The target is a dihydroxy-acid/6-phosphogluconate dehydratase C-terminal domain-containing protein from Asticcacaulis. Its binding site spans several strands, the loops around them and parts of nearby helices.

Target sequence: MNAQTRIIDPAAFSSSNFVILHGSLSPEGCVMTGGGFERDPHEARTRVFAMESDAIAGIEQGRVAHGEAIVIAAADDAEMSAIFAAIETAGLRDIALISNGRFAPSSNGIVIGHVGKAIRYVQNFDTLTIDIKNRRIDIDADIVARRNDAPRETKVKNGFAPMGKYAALMAEAAAAEASSY

The binder is a 63-residue minibinder with two helices joined by a loop.

Starting sequence: NEKEKEKKQLKRDIKVVRRILKSYRKELKRKGLPEKERKSIRSEIQMFQAILKLLQRKLEAAS

A model of the two together, with the target as the first chain:
């Protein structure tokens, strides 16, 4: 554990522009890096892709517009550099890259990570409101309703995890949303 | 006032970072995790630990 006690240069952190956001997309809180948008608050239509390669193809085919939010549902520990390279090559501005779990920030892009389980219920063309001044990230969809209505096969592959574990996870997410003001 | 709002926000941010660190440490305990993923998680833990220390210093200064 010795490497975890190393002191990191505070100036490097100030240049990373970390902001913690809360809201209906991430009731427990998520982490944003990579600077800000041209406007604050920023409204972004969502473009949902299953994997990094799908997102890259979508960008190259002109299916992502300025100011949109790219949501990658399956990327847990993906290196985002190729997606940011495609964004830059396409000349796109104010693009946010949103993922559920771990994130490895790139030096040249806006990343929002650790969003949580709500990311699974984001659909194409939802509208996100990202308000850096007020530290919020909200979505114009009822995530709780979508989670309750979702087909169970979208949560597991055919092998099926024990229902008790998934029911407990869903109950925890619902309780967290109910307890957040 | 502004100092009390800043302190409350810093305390909230510290809770988020601690939760993320706890989640990463739990993930490291899972069997079968590839070494490349373990190394990545340890690197992110180091990053969030530094963020936590920065937030704690800001909270102390705001007191």
């Amino acid at each position: 554990m010795n490497a975890q006690t190393r002191i990191i240069d505070p100036a490097a952190f100030s240049s990373s522009n970390f902001v913690i956001l809360h809201g209906s997309l991430s009731p427990e809180g998520c982490v944003m890096t990579g600077g800000g948008f041209e406007r604050d608050p920023h409204e972004a239509r969502t473009r949902v892709f299953a994997m990094e390669s799908d997102a890259i193809a979508g960008i190259e085919q002109g299916r992502v517009a300025h100011g949109e939010a790219i949501v990658i549902a399956a990327a847990d520990d993906a290196e985002m550099s190729a997606i940011f390279a495609a964004i830059e090559t396409a000349g796109l501005r104010d693009i946010a890259l949103i993922s559920n779990g771990r994130f490895a920030p790139s030096s040249n892009g806006i990343v929002i990570g650790h969003v949580g389980k709500a990311i699974r219920y984001v659909q194409n063309f939802d509208t996100l409101t990202i308000d850096i001044k007020n530290r919020r990230i909200d979505i114009d969809a009822d995530i709780v309703a979508r989670r309750n209505d979702a087909p169970r096969e979208t949560k597991v592959k055919n092998g099926f995890a024990p229902m008790g574990k998934y029911a407990a996870l869903m109950a925890e997410a619902a309780a967290a949303e109910a307890s957040s003001y | 006032n502004e100092k009390e709002k800043e302190k409350k926000q810093l305390k909230r941010d510290i809770k988020v970072v601690r939760r993320i660190l706890k989640s990463y440490r739990k993930e490291l305990k899972r069997k079968g995790l590839p070494e490349k993923e373990r190394k990545s998680i340890r690197s992110e833990i180091q990053m969030f630990q530094a963020i936590l220390k920065l937030l704690q210093r800001k909270l102390e200064a705001a007191s």

All structures and binding outcomes here are computed predictions, not measurements. At the start, the binder's first helix runs past target I20, H22, E28, G29, H114 and R135, while its second lies against target F13, F18, V31, R102 and F103. Each variant is made from, and compared with, the best design so far, called the working design.

Variant 1 combines R19K and I51V and is predicted to weaken binding. In the first helix, binder R19 hydrogen-bonds to the backbone of target E28 and G29, whereas lysine offers only a salt bridge to E28. In the second helix, the smaller V51 still meets target F13 and F18. Either the lost hydrogen bonds or the reduced hydrophobic bulk could be responsible.

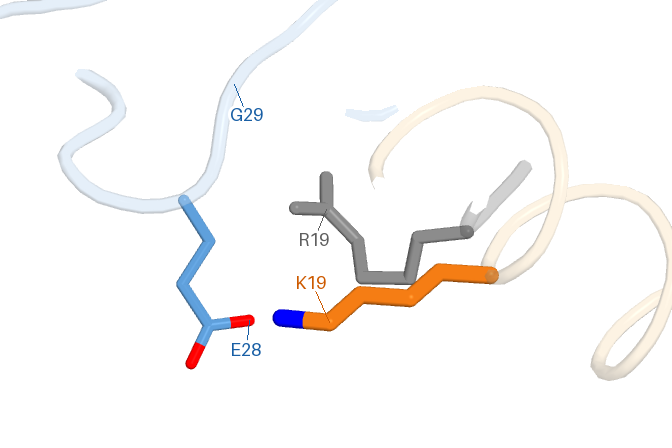
R19K beside target E28 and G29, with the old side chain in gray, the new one in orange and target residues in blue. Dashes in these pictures mark polar contacts in a single prediction; the text counts only contacts that most of the models share.

Variant 2, with R12A and I51Y, is predicted to strengthen binding and becomes the working design. Binder A12 gives up the contact with target H22, and Y51 lies against target F18 and I20 instead of F13 and F18. The pose shifts, bringing binder M47 against target F103. A broad aromatic ring plausibly suits this hydrophobic patch, although this variant does not separate the two mutations.

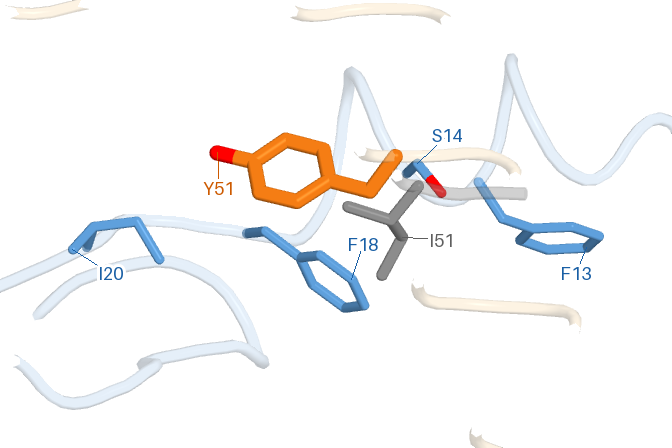
I51Y with target F13, S14, F18 and I20.

Variant 3 carries E2K, which leaves predicted binding essentially unchanged and is not kept. Neither side chain makes a steady target contact from the start of the first helix, which probably explains why reversing the charge matters so little.

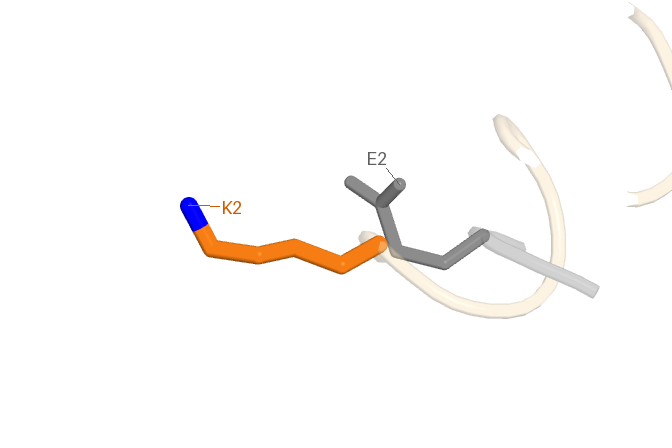
E2K, with no target residue near enough to be drawn.

In variant 4, Y51L is predicted to weaken binding. Leucine contacts target F13 and F18 but loses target I20, and in the shifted pose binder F48 leaves target F18. This single mutation suggests that hydrophobicity alone is not enough at position 51, and that the reach or shape of tyrosine matters.

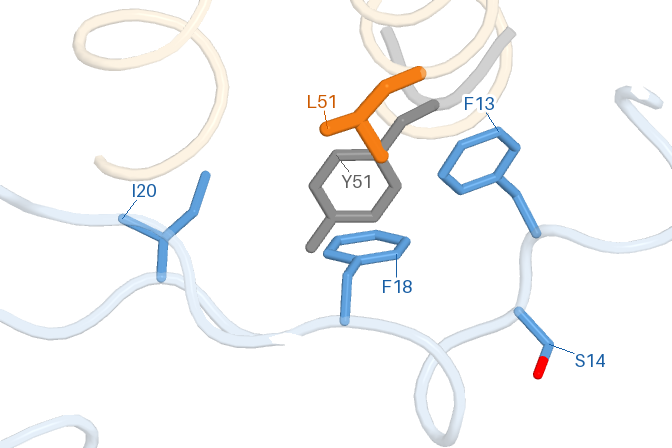
Y51L among target F13, S14, F18 and I20.

Variant 5 pairs M47I with F48Q in the second helix, and predicted binding stays about the same. Binder I47 keeps target F18 but trades F103 and P105 for I8. Q48 only grazes target F18, where phenylalanine covered F18, V31 and F103, and binder E44 also loses target F103. New contacts in the shifted pose, including a salt bridge from binder R30 to target D77, may compensate. Neither mutation is retained.

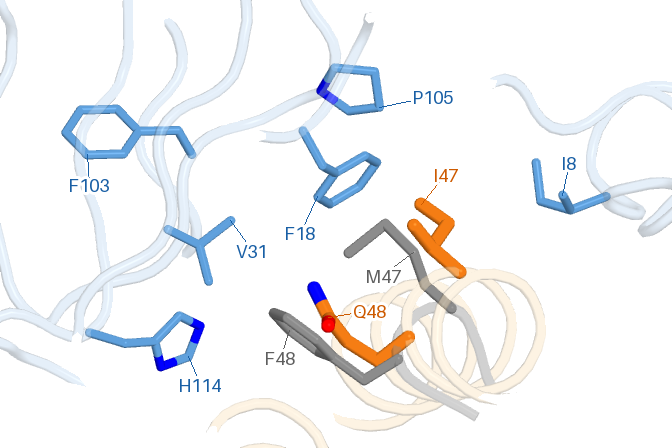
M47I and F48Q with target I8, F18, V31, F103, P105 and H114.

Together, I20K and F48W in variant 6 are predicted to weaken binding greatly. Beforehand, binder I20 rests against target H114, and F48 against target F18, V31 and F103. The variant cannot be placed reliably, so its contacts are unknown. Burying a charge or crowding in a larger ring could each disrupt this largely nonpolar region.

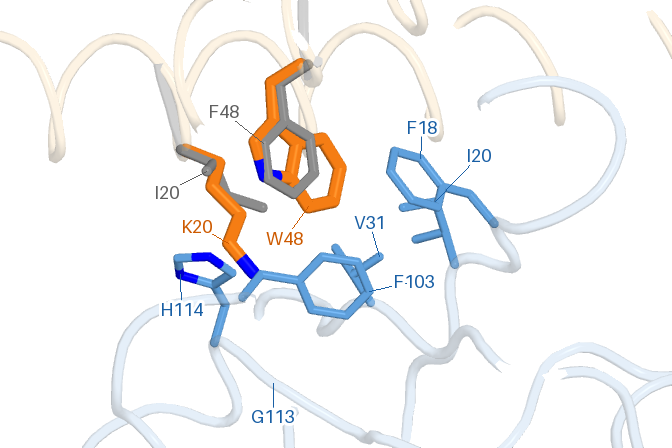
F48W and I20K laid onto the earlier design's pose, with target F18, I20, V31, F103, G113 and H114.

Variant 7 introduces D13M, E44Y and Y51R and is predicted to weaken binding. Binder M13 still touches target I20 but cannot form the aspartate's salt bridge with target R135. Y44 keeps the hydrogen bond to the backbone of target F103 but no longer nestles against that residue, and R51 keeps target F18 but loses I20. As the pose shifts, binder M47 and F48 also leave target F103. The losses cannot be assigned to any one mutation.

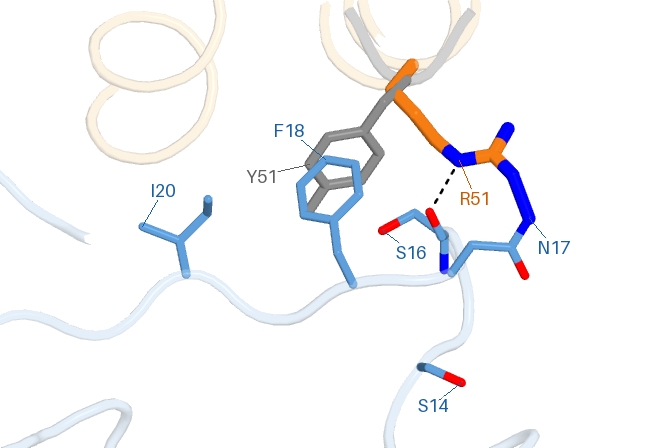
Y51R near target S14, S16, N17, F18 and I20.

With Q9V and A50K, variant 8 shows no clear change in predicted binding and is set aside. Binder V9 meets target R135 as glutamine did. K50, at a previously unengaged position in the second helix, forms a salt bridge with target D9 and touches target A11. These gains may be offset by a shift that separates binder E44 and M47 from target F103.

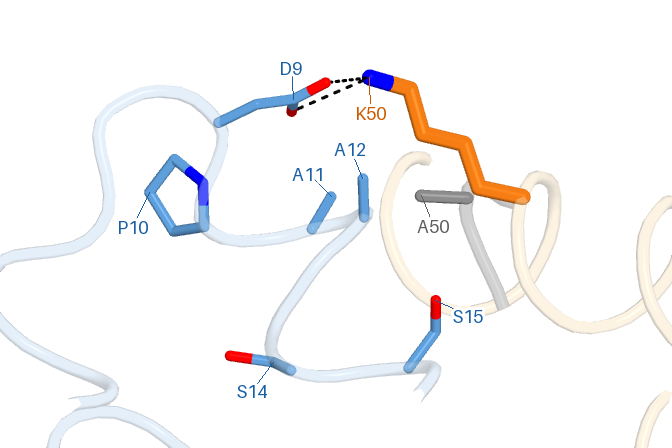
A50K with target D9, P10, A11, A12, S14 and S15.

Variant 9 carries Q9R alone and is predicted to bind about as well as the working design, so Q9 stays. Arginine preserves the contact with target R135 but brings like charges together. Two arginines can stack despite their repulsion, which may be why the mutation is tolerated.

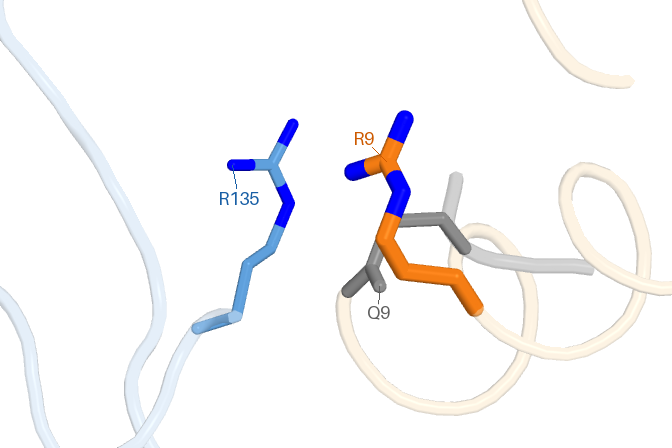
Q9R beside target R135.

Variant 10 combines A12R, I20F and S40G and is predicted to strengthen binding. Binder R12 recovers the contact with target H22. F20 keeps target H114 and extends to the strand residues C30 and V31, suggesting that its ring fills space isoleucine left open. In the second helix, S40 only brushed target R102, whereas G40 hydrogen-bonds to it through the binder backbone. Any of the three may contribute, and all enter the working design.

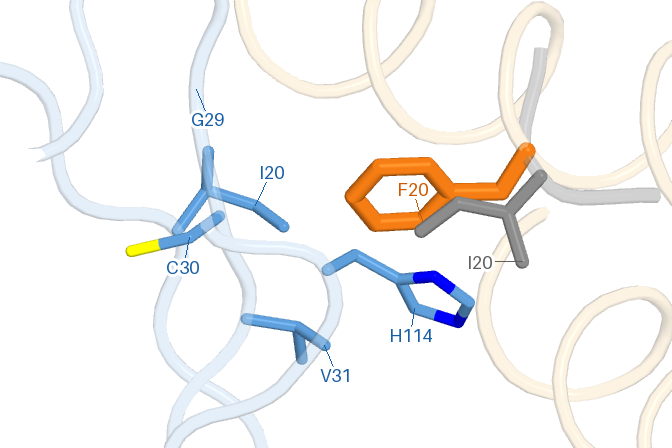
I20F with target I20, G29, C30, V31 and H114.

In variant 11, the loop mutations R30K, L33F and P34E make little difference to predicted binding and are not carried forward. None of these positions holds a steady target contact before or after, consistent with a loop that accepts varied side chains.

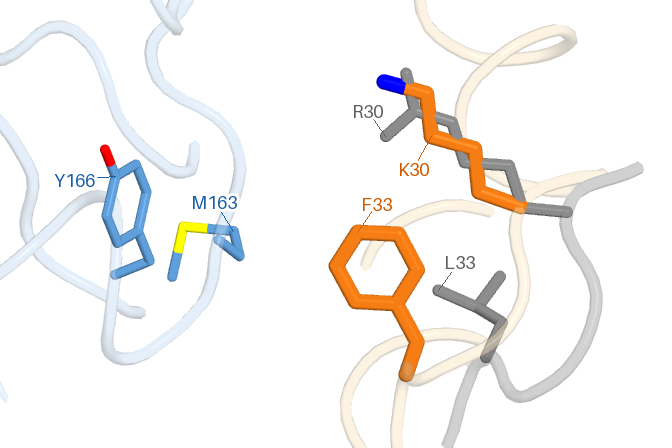
L33F and R30K near target M163 and Y166.

Variant 12, with L33F, Y51M and L54R, is predicted to weaken binding sharply. By this stage binder Y51 hydrogen-bonds to the backbone of target F18 as well as lying against target F18 and I20. Methionine keeps only the nonpolar contact with F18. Binder F33 gains target Y166, and R54 settles against target S15, which leucine only skimmed. Elsewhere, binder F20, E44 and F48 lose packing against target C30, F103 and F18, respectively. Removal of the tyrosine is a likely cause, though it is not isolated here.

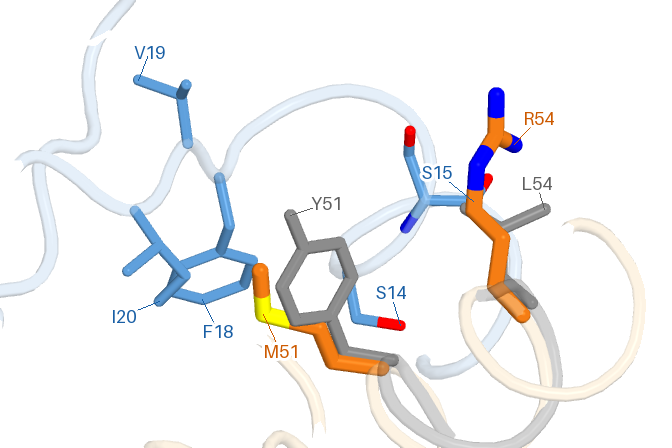
Y51M and L54R with target S14, S15, F18, V19 and I20.

Variant 13 restores the starting residue with Y51I, which is predicted to weaken binding greatly. Isoleucine touches target F18 but loses both the backbone hydrogen bond and target I20. The pose shifts, parting binder V16 from target G29 and binder F20 from target C30, and breaking the salt bridge between binder E44 and target R102. Tyrosine therefore appears to help seat both helices.

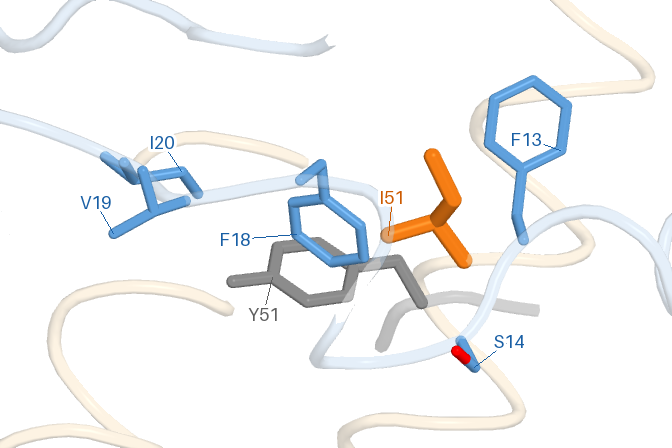
Y51I among target F13, S14, F18, V19 and I20.

For variant 14, R19T and K36R are predicted to weaken binding substantially. Binder T19, probably too short to reach, loses the hydrogen bonds to the backbone of target E28 and G29. In the second helix, R36 does not keep the lysine's salt bridge to target D76, despite having the same charge. Both losses may count.

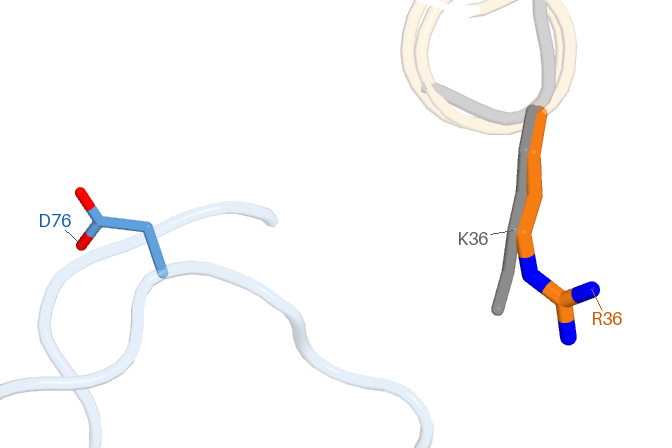
K36R near target D76.

Variant 15 makes Q9R in the current working design, where it is predicted to strengthen binding and is kept. Binder R9 again lies against target R135 with like charges close together, while at the far end of the first helix binder E27 gains a contact with target M163. The local contacts do not explain the difference from variant 9, and the effect seems to depend on the surrounding sequence.

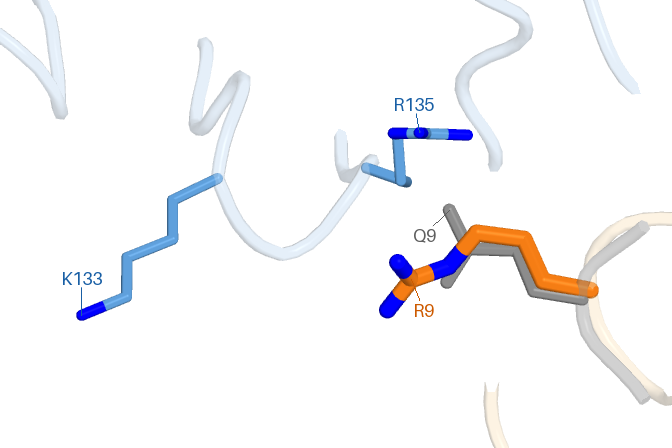
Q9R with target K133 and R135.

Variant 15 is the best design overall. It differs from the start by Q9R, I20F, S40G and I51Y, has a confidently modelled interface, and is predicted to bind far more strongly than the starting design.

Final sequence: NEKEKEKKRLKRDIKVVRRFLKSYRKELKRKGLPEKERKGIRSEIQMFQAYLKLLQRKLEAAS

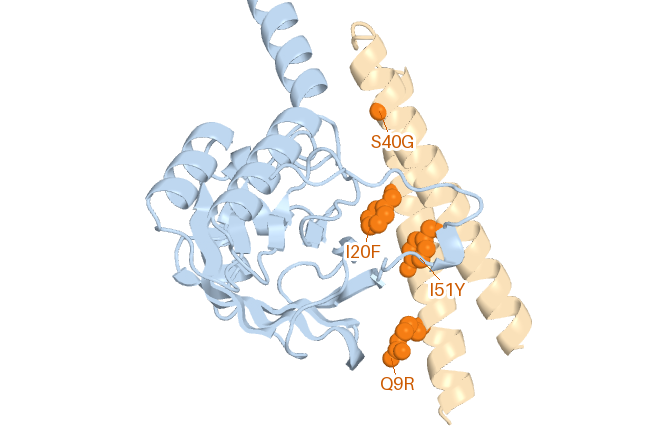
The final complex, with the target in pale blue, the binder in pale orange and side chains that differ from the start as orange spheres.

Against this target, the predictions favor a hydrophobic, aromatic binding face supported by hydrogen bonds to the target backbone. The clearest preference is for tyrosine at binder position 51, which covers target F18 and I20 and hydrogen-bonds to the F18 backbone. Phenylalanine at 20, over target C30, V31 and H114, and arginine at 19, reaching the backbone of target E28 and G29, also appear favored, although neither is tested alone. Binder E44 engages target R102 and F103, while M47 and F48 cover target F18 and F103 but can be replaced together when other contacts form. Arginine at 9 helps only in the design that also carries R12, F20 and G40, and the mutations tried at position 2 and in the loop alone offer no gain. The predictions argue against aliphatic residues or arginine at 51, against lysine at 20 combined with tryptophan at 48, and, more tentatively, against shorter side chains at 19.